The target was phosphomannomutase from Campylobacterota: MKSFKIKDRIFKLSDIKRFYTAVVIKSGYGDEVTEISFKWFDSEGKGRVEPIGFGIFIITKDEHKYQFLFNTREELDEQMGLIHLEINHP

The starting nanobody, numbered sequentially along its chain, was: DVQLVESGGGLVQAGGSLGLSCAASGTIEDAYFMGWYRQAPGKQREMVATSSIHGTTFYADSAKGRFTISRDNAKNTVYLQMNSLKPEDTAVYYCNYLYGITGIGDFNYWGQGTQVTVSS

Predicted complex (target, then binder):
């Protein structure tokens, strides 16, 4: 059974309900934040919103949600690359 | 369902070049990673090159300086330009797409493979 690690947490592929990436921005109301797609961030949000971080989000089948934020796209891609290699390891 | 079709493989002499392509059908979503793996007889499958949706590329040490990956999101297609080929590059080359933006169904897809043979 395939698994991968993010920071100190291990996830089994069979336990994952959703696996996605997103940009976290402030919603404009106090401390509220929201997730937006990279497509929206690069088009409609370009120069208009500041990202809090670039994230990996995992919802497990027991409905727990895990969030991992990165300061840059490069850091996000590095982690996604490690996950990709682990998923594809024979 | 997503299906991947590789093309461009063949027989080439050492020092030669080949271009591989792989197109995805059955989806309009952009893959997070589009990439190439290879498997030589009696060896484990290994990563050759991968390109992220954000433009980051990763290369195996054996491919650096010789191979170039590129992708065209509008065509849902990934390319591998292989130059200065060596007999050690002989393998079945598989394209691989990772979709990390939804948890609906399978998110990791493989092509059926294309043979690259480099004669000495």
């Amino acid at each position: 059974m395939k698994s991968f690690k993010i920071k100190d947490r291990i996830f089994k592929l069979s336990d994952i309900k959703r696996f996605y990436t997103a940009v976290v921005i402030k919603s404009g109301y106090g401390d509220e934040v929201t997730e937006i797609s990279f497509k929206w961030f690069d088009s409609e949000g370009k120069g208009r919103v500041e990202p809090i971080g670039f994230g990996i989000f995992i919802i497990t089948k027991d409905e727990h949600k895990y969030q991992f934020l990165f300061n840059t796209r490069e850091e996000l891609d590095e982690q996604m690359g490690l996950i990709h290699l682990e998923i594809n390891h024979p | 369902d997503v299906q991947l079709v590789e093309s461009g493989g063949g027989l080439v002499q050492a020092g030669g070049s080949l271009g591989l392509s792989c197109a995805a059908s059955g989806t309009i979503e952009d893959a997070y990673f589009m990439g190439w793996y290879r498997q030589a007889p009696g060896k484990q499958r290994e990563m050759v090159a991968t390109s992220s949706i954000h433009g980051t590329t990763f290369y195996a040490d054996s491919a650096k300086g010789r191979f170039t990956i590129s992708r065209d999101n509008a065509k849902n297609t990934v390319y591998l330009q292989m130059n200065s080929l060596k007999p050690e590059d002989t393998a079945v080359y598989y394209c691989n797409y990772l979709y990390g933006i939804t948890g609906i169904g399978d998110f990791n897809y493989w092509g059926q493979g294309t043979q690259v043979t480099v004669s000495s």

Every structure and binding effect described here was computed, and none was measured.

## Mutant 1: Asn96→Thr

Asn96, in the binder's CDR3, hydrogen-bonded to target His84 and Asn88. The Asn96→Thr mutant was predicted to bind far worse. Threonine only grazed those residues, and binder Tyr37 lost its hydrogen bond to target Asn88. The shorter side chain probably could not bridge them as the amide had, and the starting sequence remained the working design.

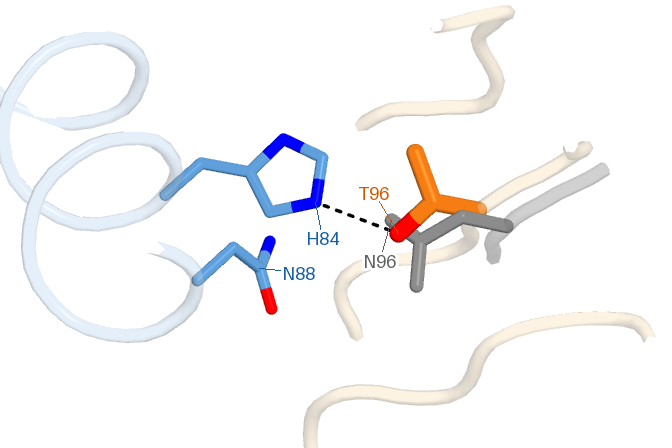
Asn96→Thr beside target His84 and Asn88, with the old side chain gray, the new one orange and target residues blue. Only one of the repeated predictions is pictured each time, with dashes for its possible hydrogen bonds; the text counts only contacts that most of the models share.

## Mutant 2: Asn108→Asp

Binder Asn108, also in CDR3, hydrogen-bonded to target Asn88. Placed in the working design, Asn108→Asp shifted predicted binding sharply for the worse. Aspartate kept the bond, but the binder's framework residues Tyr37 and Met47 lost contact with target Asn88 and Leu85, respectively. The added charge may have unsettled this patch.

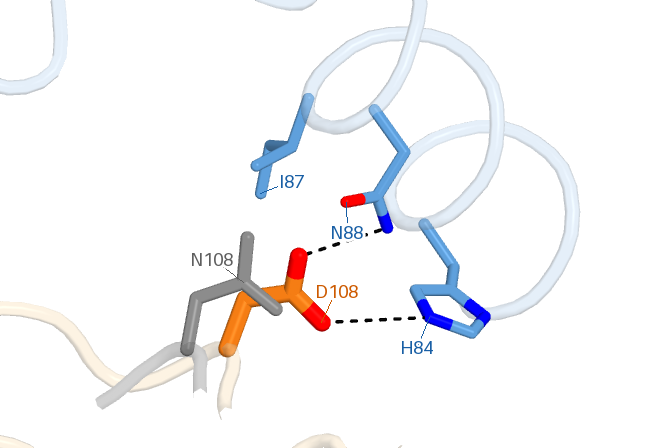
Asn108→Asp with target His84, Ile87 and Asn88.

## Mutant 3: Leu98→Phe

Leu98 in CDR3 rested against target His84. When Leu98→Phe was tried, modelled binding rose. Phenylalanine kept that contact and also reached target Ile87, suggesting that the larger ring covered more of the helix's nonpolar surface. The change joined the working design.

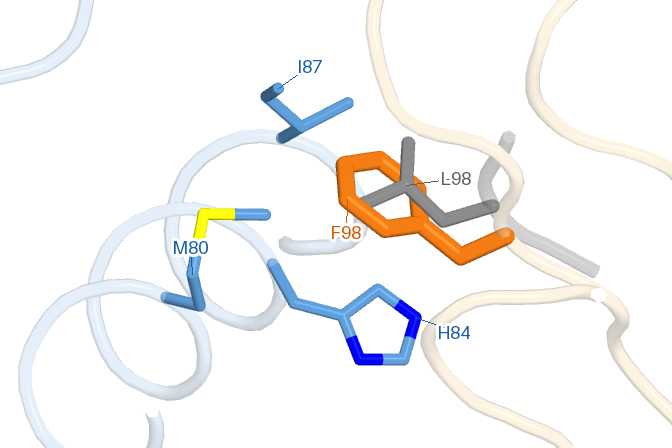
Leu98→Phe with target Met80, His84 and Ile87.

## Mutant 4: His54→Ile

His54, in the binder's CDR2, touched target Phe38, Arg73 and Asp77, hydrogen-bonding to the arginine. With His54→Ile, the binder was expected to bind less tightly. Isoleucine still touched Arg73 and Asp77 but lost Phe38 and the hydrogen bond. A polar ring probably suited this partly charged site better.

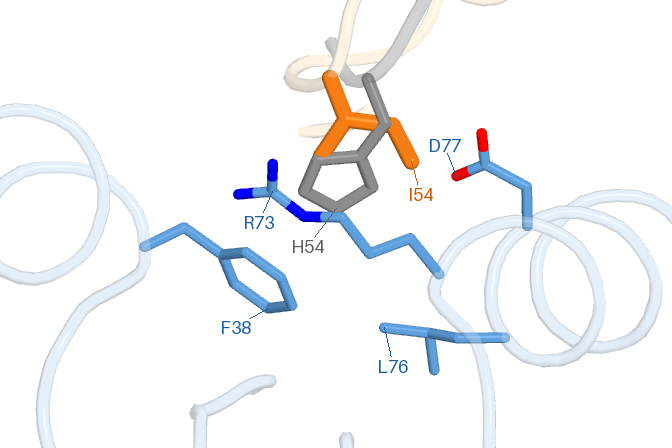
His54→Ile with target Phe38, Arg73, Leu76 and Asp77.

## Mutant 5: Tyr32→Lys

Tyr32, in the binder's CDR1, lay against target Thr21, Asp77 and Met80 and hydrogen-bonded to Asp77. Against the working design, Tyr32→Lys lost heavily on predicted affinity. The mutant could not be placed reliably on the target, so its contacts were unknown. A positive charge near the aspartate apparently could not replace tyrosine's ring and hydroxyl.

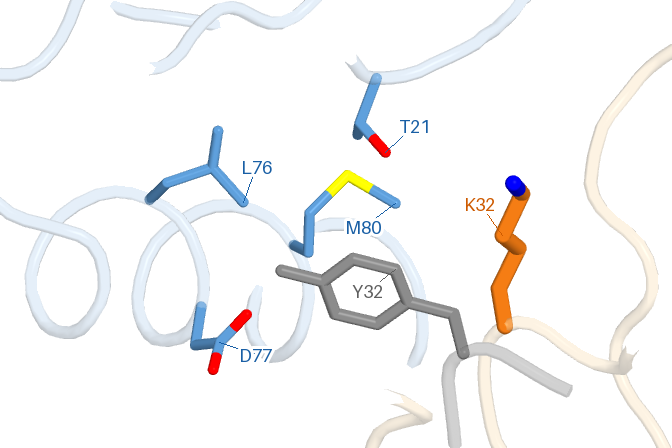
Tyr32→Lys with target Thr21, Leu76, Asp77 and Met80.

## Mutant 6: Ser52→Tyr

Ser52 in CDR2 also hydrogen-bonded to target Asp77. For Ser52→Tyr, the computed interface was much weaker. Tyrosine pressed against target Asp77 and Gly81 without that bond, and binder Phe98 lost contact with target His84. The site likely needed a small hydroxyl-bearing side chain.

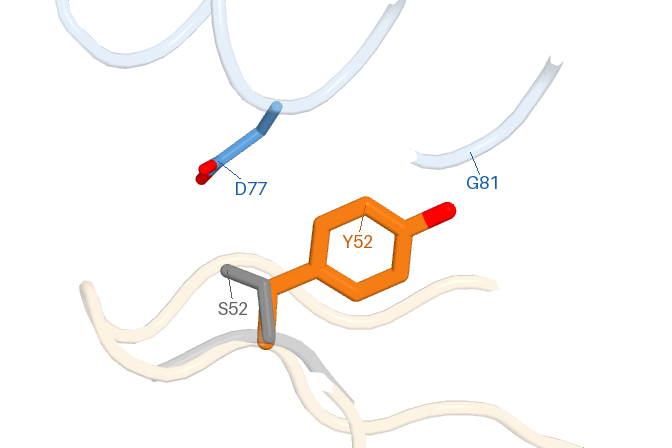
Ser52→Tyr with target Asp77 and Gly81.

## Mutant 7: Tyr32→Ser

Binder Tyr32 still spanned target Thr21, Asp77 and Met80. Introducing Tyr32→Ser shifted predicted binding steeply downward. Again, no trustworthy arrangement of the complex emerged. Together with the lysine result, this suggested that the position needed the ring's breadth and reach, which a hydroxyl alone could not supply.

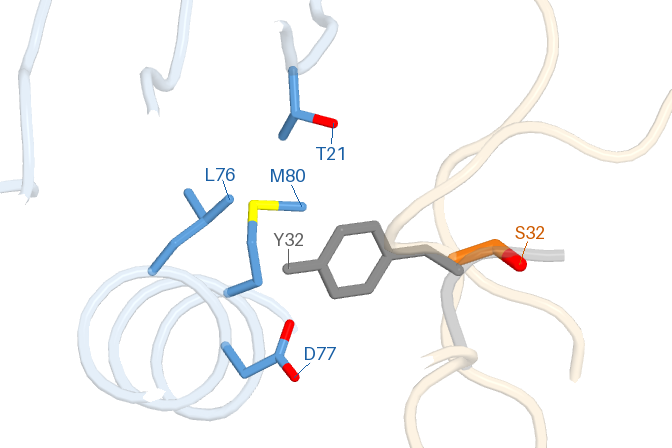
Tyr32→Ser with target Thr21, Leu76, Asp77 and Met80.

## Mutant 8: Phe98→Asn

The working design's Phe98 contacted target His84 and Ile87. Phe98→Asn was tried, and modelled binding dropped sharply. Asparagine held only His84, and binder Tyr32 no longer lay against target Asp77. Like leucine, it fell short of Ile87, supporting the inference that a large hydrophobic side chain belonged here.

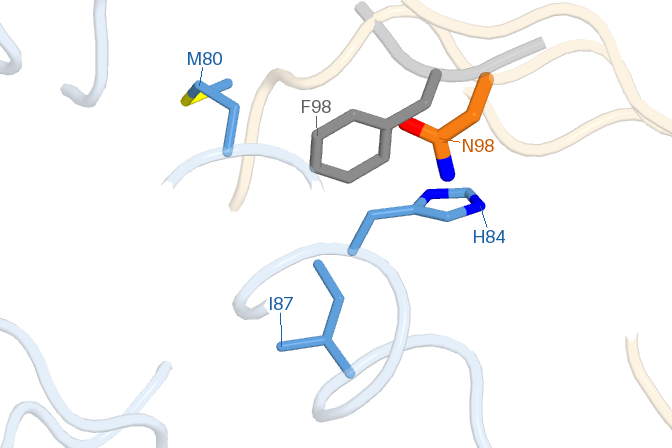
Phe98→Asn with target Met80, His84 and Ile87.

## Mutant 9: Phe33→Trp

Phe33 in CDR1 covered target Met80, Gly81 and His84. With Phe33→Trp, the nanobody was expected to bind far less tightly. Tryptophan touched the same residues, so the contacts did not explain the loss. Its larger ring may have fitted poorly in the shallow hollow that a glycine leaves on a helix.

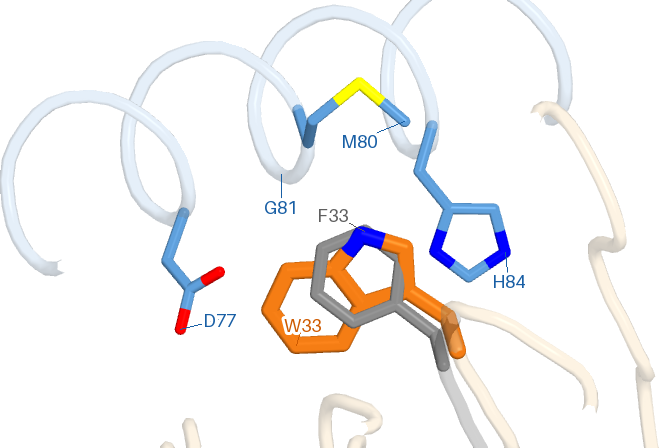
Phe33→Trp with target Asp77, Met80, Gly81 and His84.

## Mutant 10: Asn108→Tyr

Binder Asn108 still held its hydrogen bond to target Asn88. Asn108→Tyr lost to the working design on predicted affinity. Tyrosine leaned on Asn88 and hydrogen-bonded instead to target Lys2 and the backbone of target Ile87. As with aspartate, packing by binder Tyr37 and Met47 was lost, which may have outweighed the new bonds.

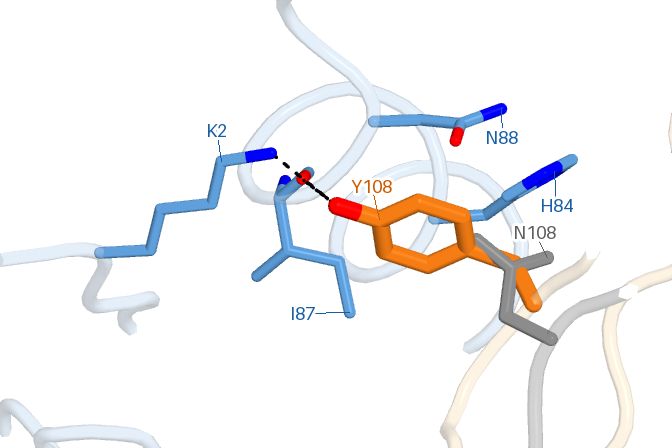
Asn108→Tyr with target Lys2, His84, Ile87 and Asn88.

## Mutant 11: Thr50→Glu

Thr50 in CDR2 scarcely reached target His84. The Thr50→Glu mutant was predicted to bind better. Glutamate hydrogen-bonded to that histidine, probably because its longer side chain brought an acceptor within range. Binder Ser52 and Phe58 also settled against target Asp77, and the backbone of binder Gly103 bonded to target Lys61. The change was carried forward alongside Phe98.

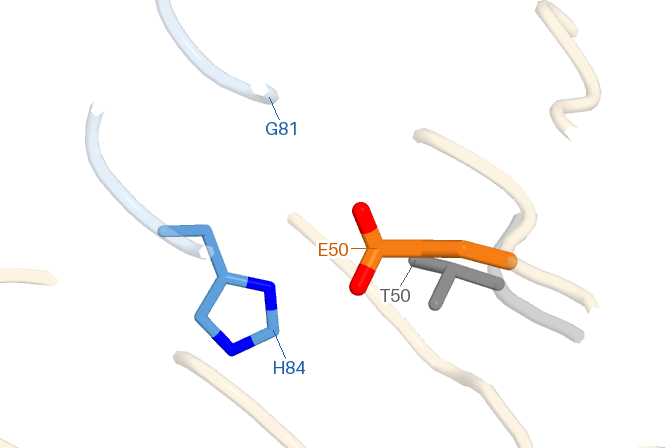
Thr50→Glu with target Gly81 and His84.

## Mutant 12: Thr102→Pro

Thr102 in CDR3 brushed target Ile16 and Lys17. Placed in the working design, Thr102→Pro left predicted binding about where it was. Proline nestled against target Ile16, Lys17 and Arg18, but binder Ile101 left target Phe4 and Leu13, and binder Asn96 lost its bond to target Asn88. Gains and losses seemingly cancelled, and threonine stayed.

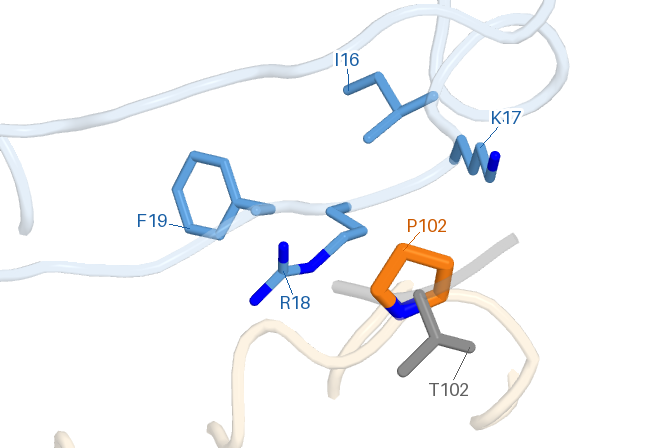
Thr102→Pro with target Ile16, Lys17, Arg18 and Phe19.

## Mutant 13: Asn96→Leu

In the working design, Asn96 bridged target His84 and Asn88. When Asn96→Leu was tried, computed binding fell steeply. Leucine touched His84 but bonded to neither, and binder Tyr37 again lost its bond to target Asn88. Since leucine is roughly asparagine's shape, the missing polar amide was the likely cause.

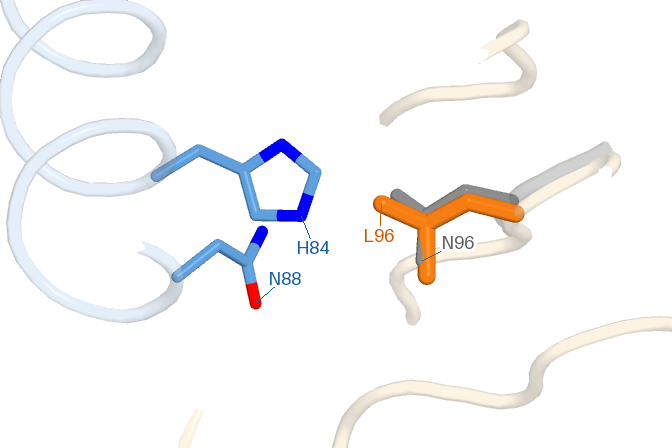
Asn96→Leu with target His84 and Asn88.

## Mutant 14: His54→Phe

Binder His54 now lay against target Phe38, Arg73 and Asp77 without a hydrogen bond. With His54→Phe, binding was expected to be less tight. Phenylalanine kept these contacts and added target Leu76, but binder Tyr37, Met47 and Ser52 lost packing. Both nonpolar replacements had fared worse, hinting that histidine's polarity mattered beside the charged residues even without a steady bond.

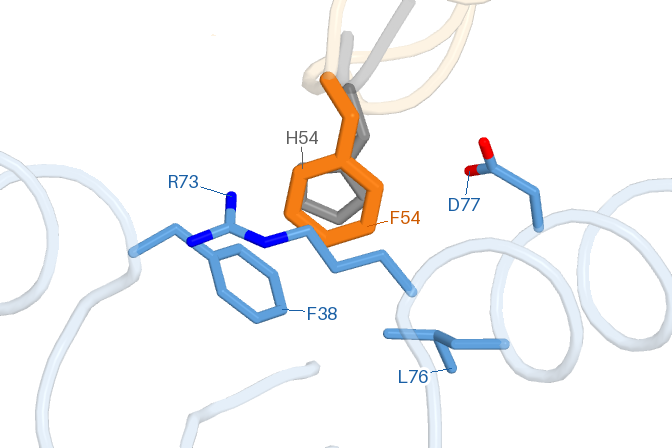
His54→Phe with target Phe38, Arg73, Leu76 and Asp77.

## Mutant 15: Gly100→Glu

Gly100 in CDR3 had no lasting hold on the target at this stage. Against the working design, Gly100→Glu won on predicted affinity. Glutamate lay along target Tyr20 and hydrogen-bonded to the backbone and side chain of target Thr21. Binder Ile101 left target Phe4 and Leu13, touched target Arg18 and formed a backbone-to-backbone hydrogen bond with target Phe19. The loop probably gained a firmer grip on this strand, and the change was kept.

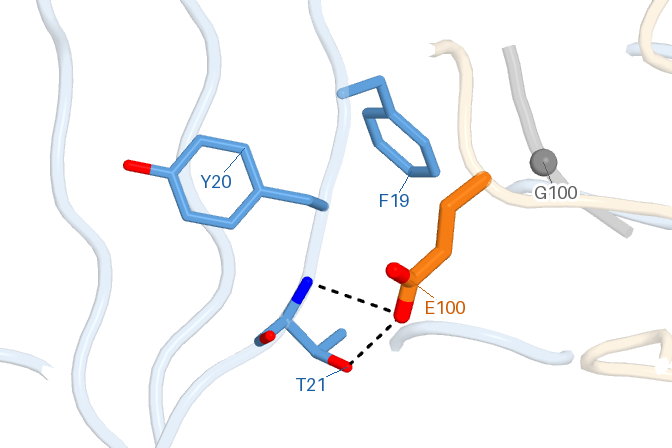
Gly100→Glu with target Phe19, Tyr20 and Thr21.

## Mutant 16: Asn96→Ser

Binder Asn96 remained hydrogen-bonded to target His84 and Asn88. For Asn96→Ser, the modelled interface was far weaker. Serine hardly reached either partner, and new packing by binder Tyr37 and Phe107 did not compensate. Taken with threonine and leucine, this implied that the position needed both length and polarity.

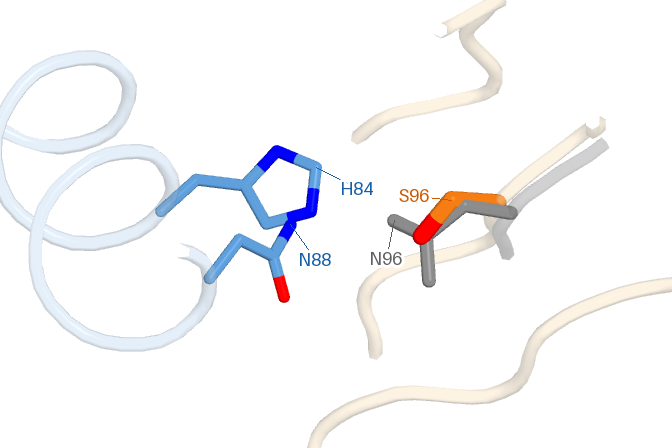
Asn96→Ser with target His84 and Asn88.

## What the predictions favored

The best design combined Thr50→Glu, Leu98→Phe and Gly100→Glu. Its interface was modelled with confidence, and it was predicted to bind far better than the starting nanobody.

Its sequence was: DVQLVESGGGLVQAGGSLGLSCAASGTIEDAYFMGWYRQAPGKQREMVAESSIHGTTFYADSAKGRFTISRDNAKNTVYLQMNSLKPEDTAVYYCNYFYEITGIGDFNYWGQGTQVTVSS

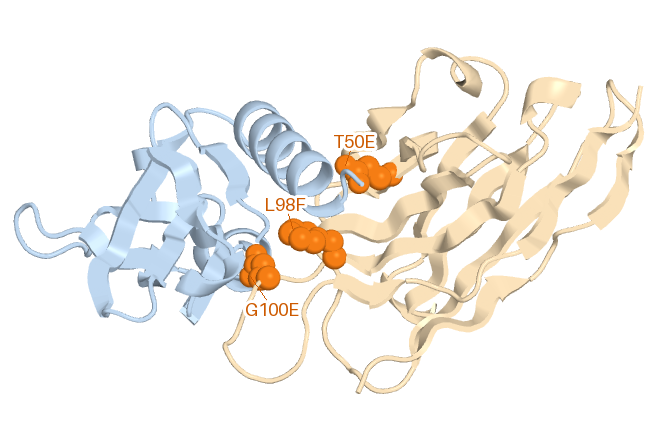
The final complex, with the target pale blue, the binder pale orange and the changed side chains Glu50, Phe98 and Glu100 as orange spheres.

The predictions favored a binder that met the target's helical face, from Arg73 to Asn88, with fitted rings and well-placed polar groups. Binder Tyr32 and Phe33 covered the area around target Met80, while binder Phe98 spanned target Phe19, His84 and Ile87. Target Asp77 took hydroxyls from binder Tyr32, Ser52 and Thr56, with the polar ring of binder His54 alongside. Target His84 paired with binder Glu50 and Asn96, and target Asn88 with binder Tyr37 and the neutral amides of Asn96 and Asn108. Binder Glu100 and Ile101 extended the interface along the target strand from Arg18 to Thr21.

In the binder, the predictions argued against removing the rings at 32 and 98, adding bulk at 33 or 52, making 54 nonpolar, or replacing the asparagines at 96 and 108. Extra contacts alone were not enough: the favored changes lengthened side chains that had made no hydrogen bond to the target and had a further partner within reach.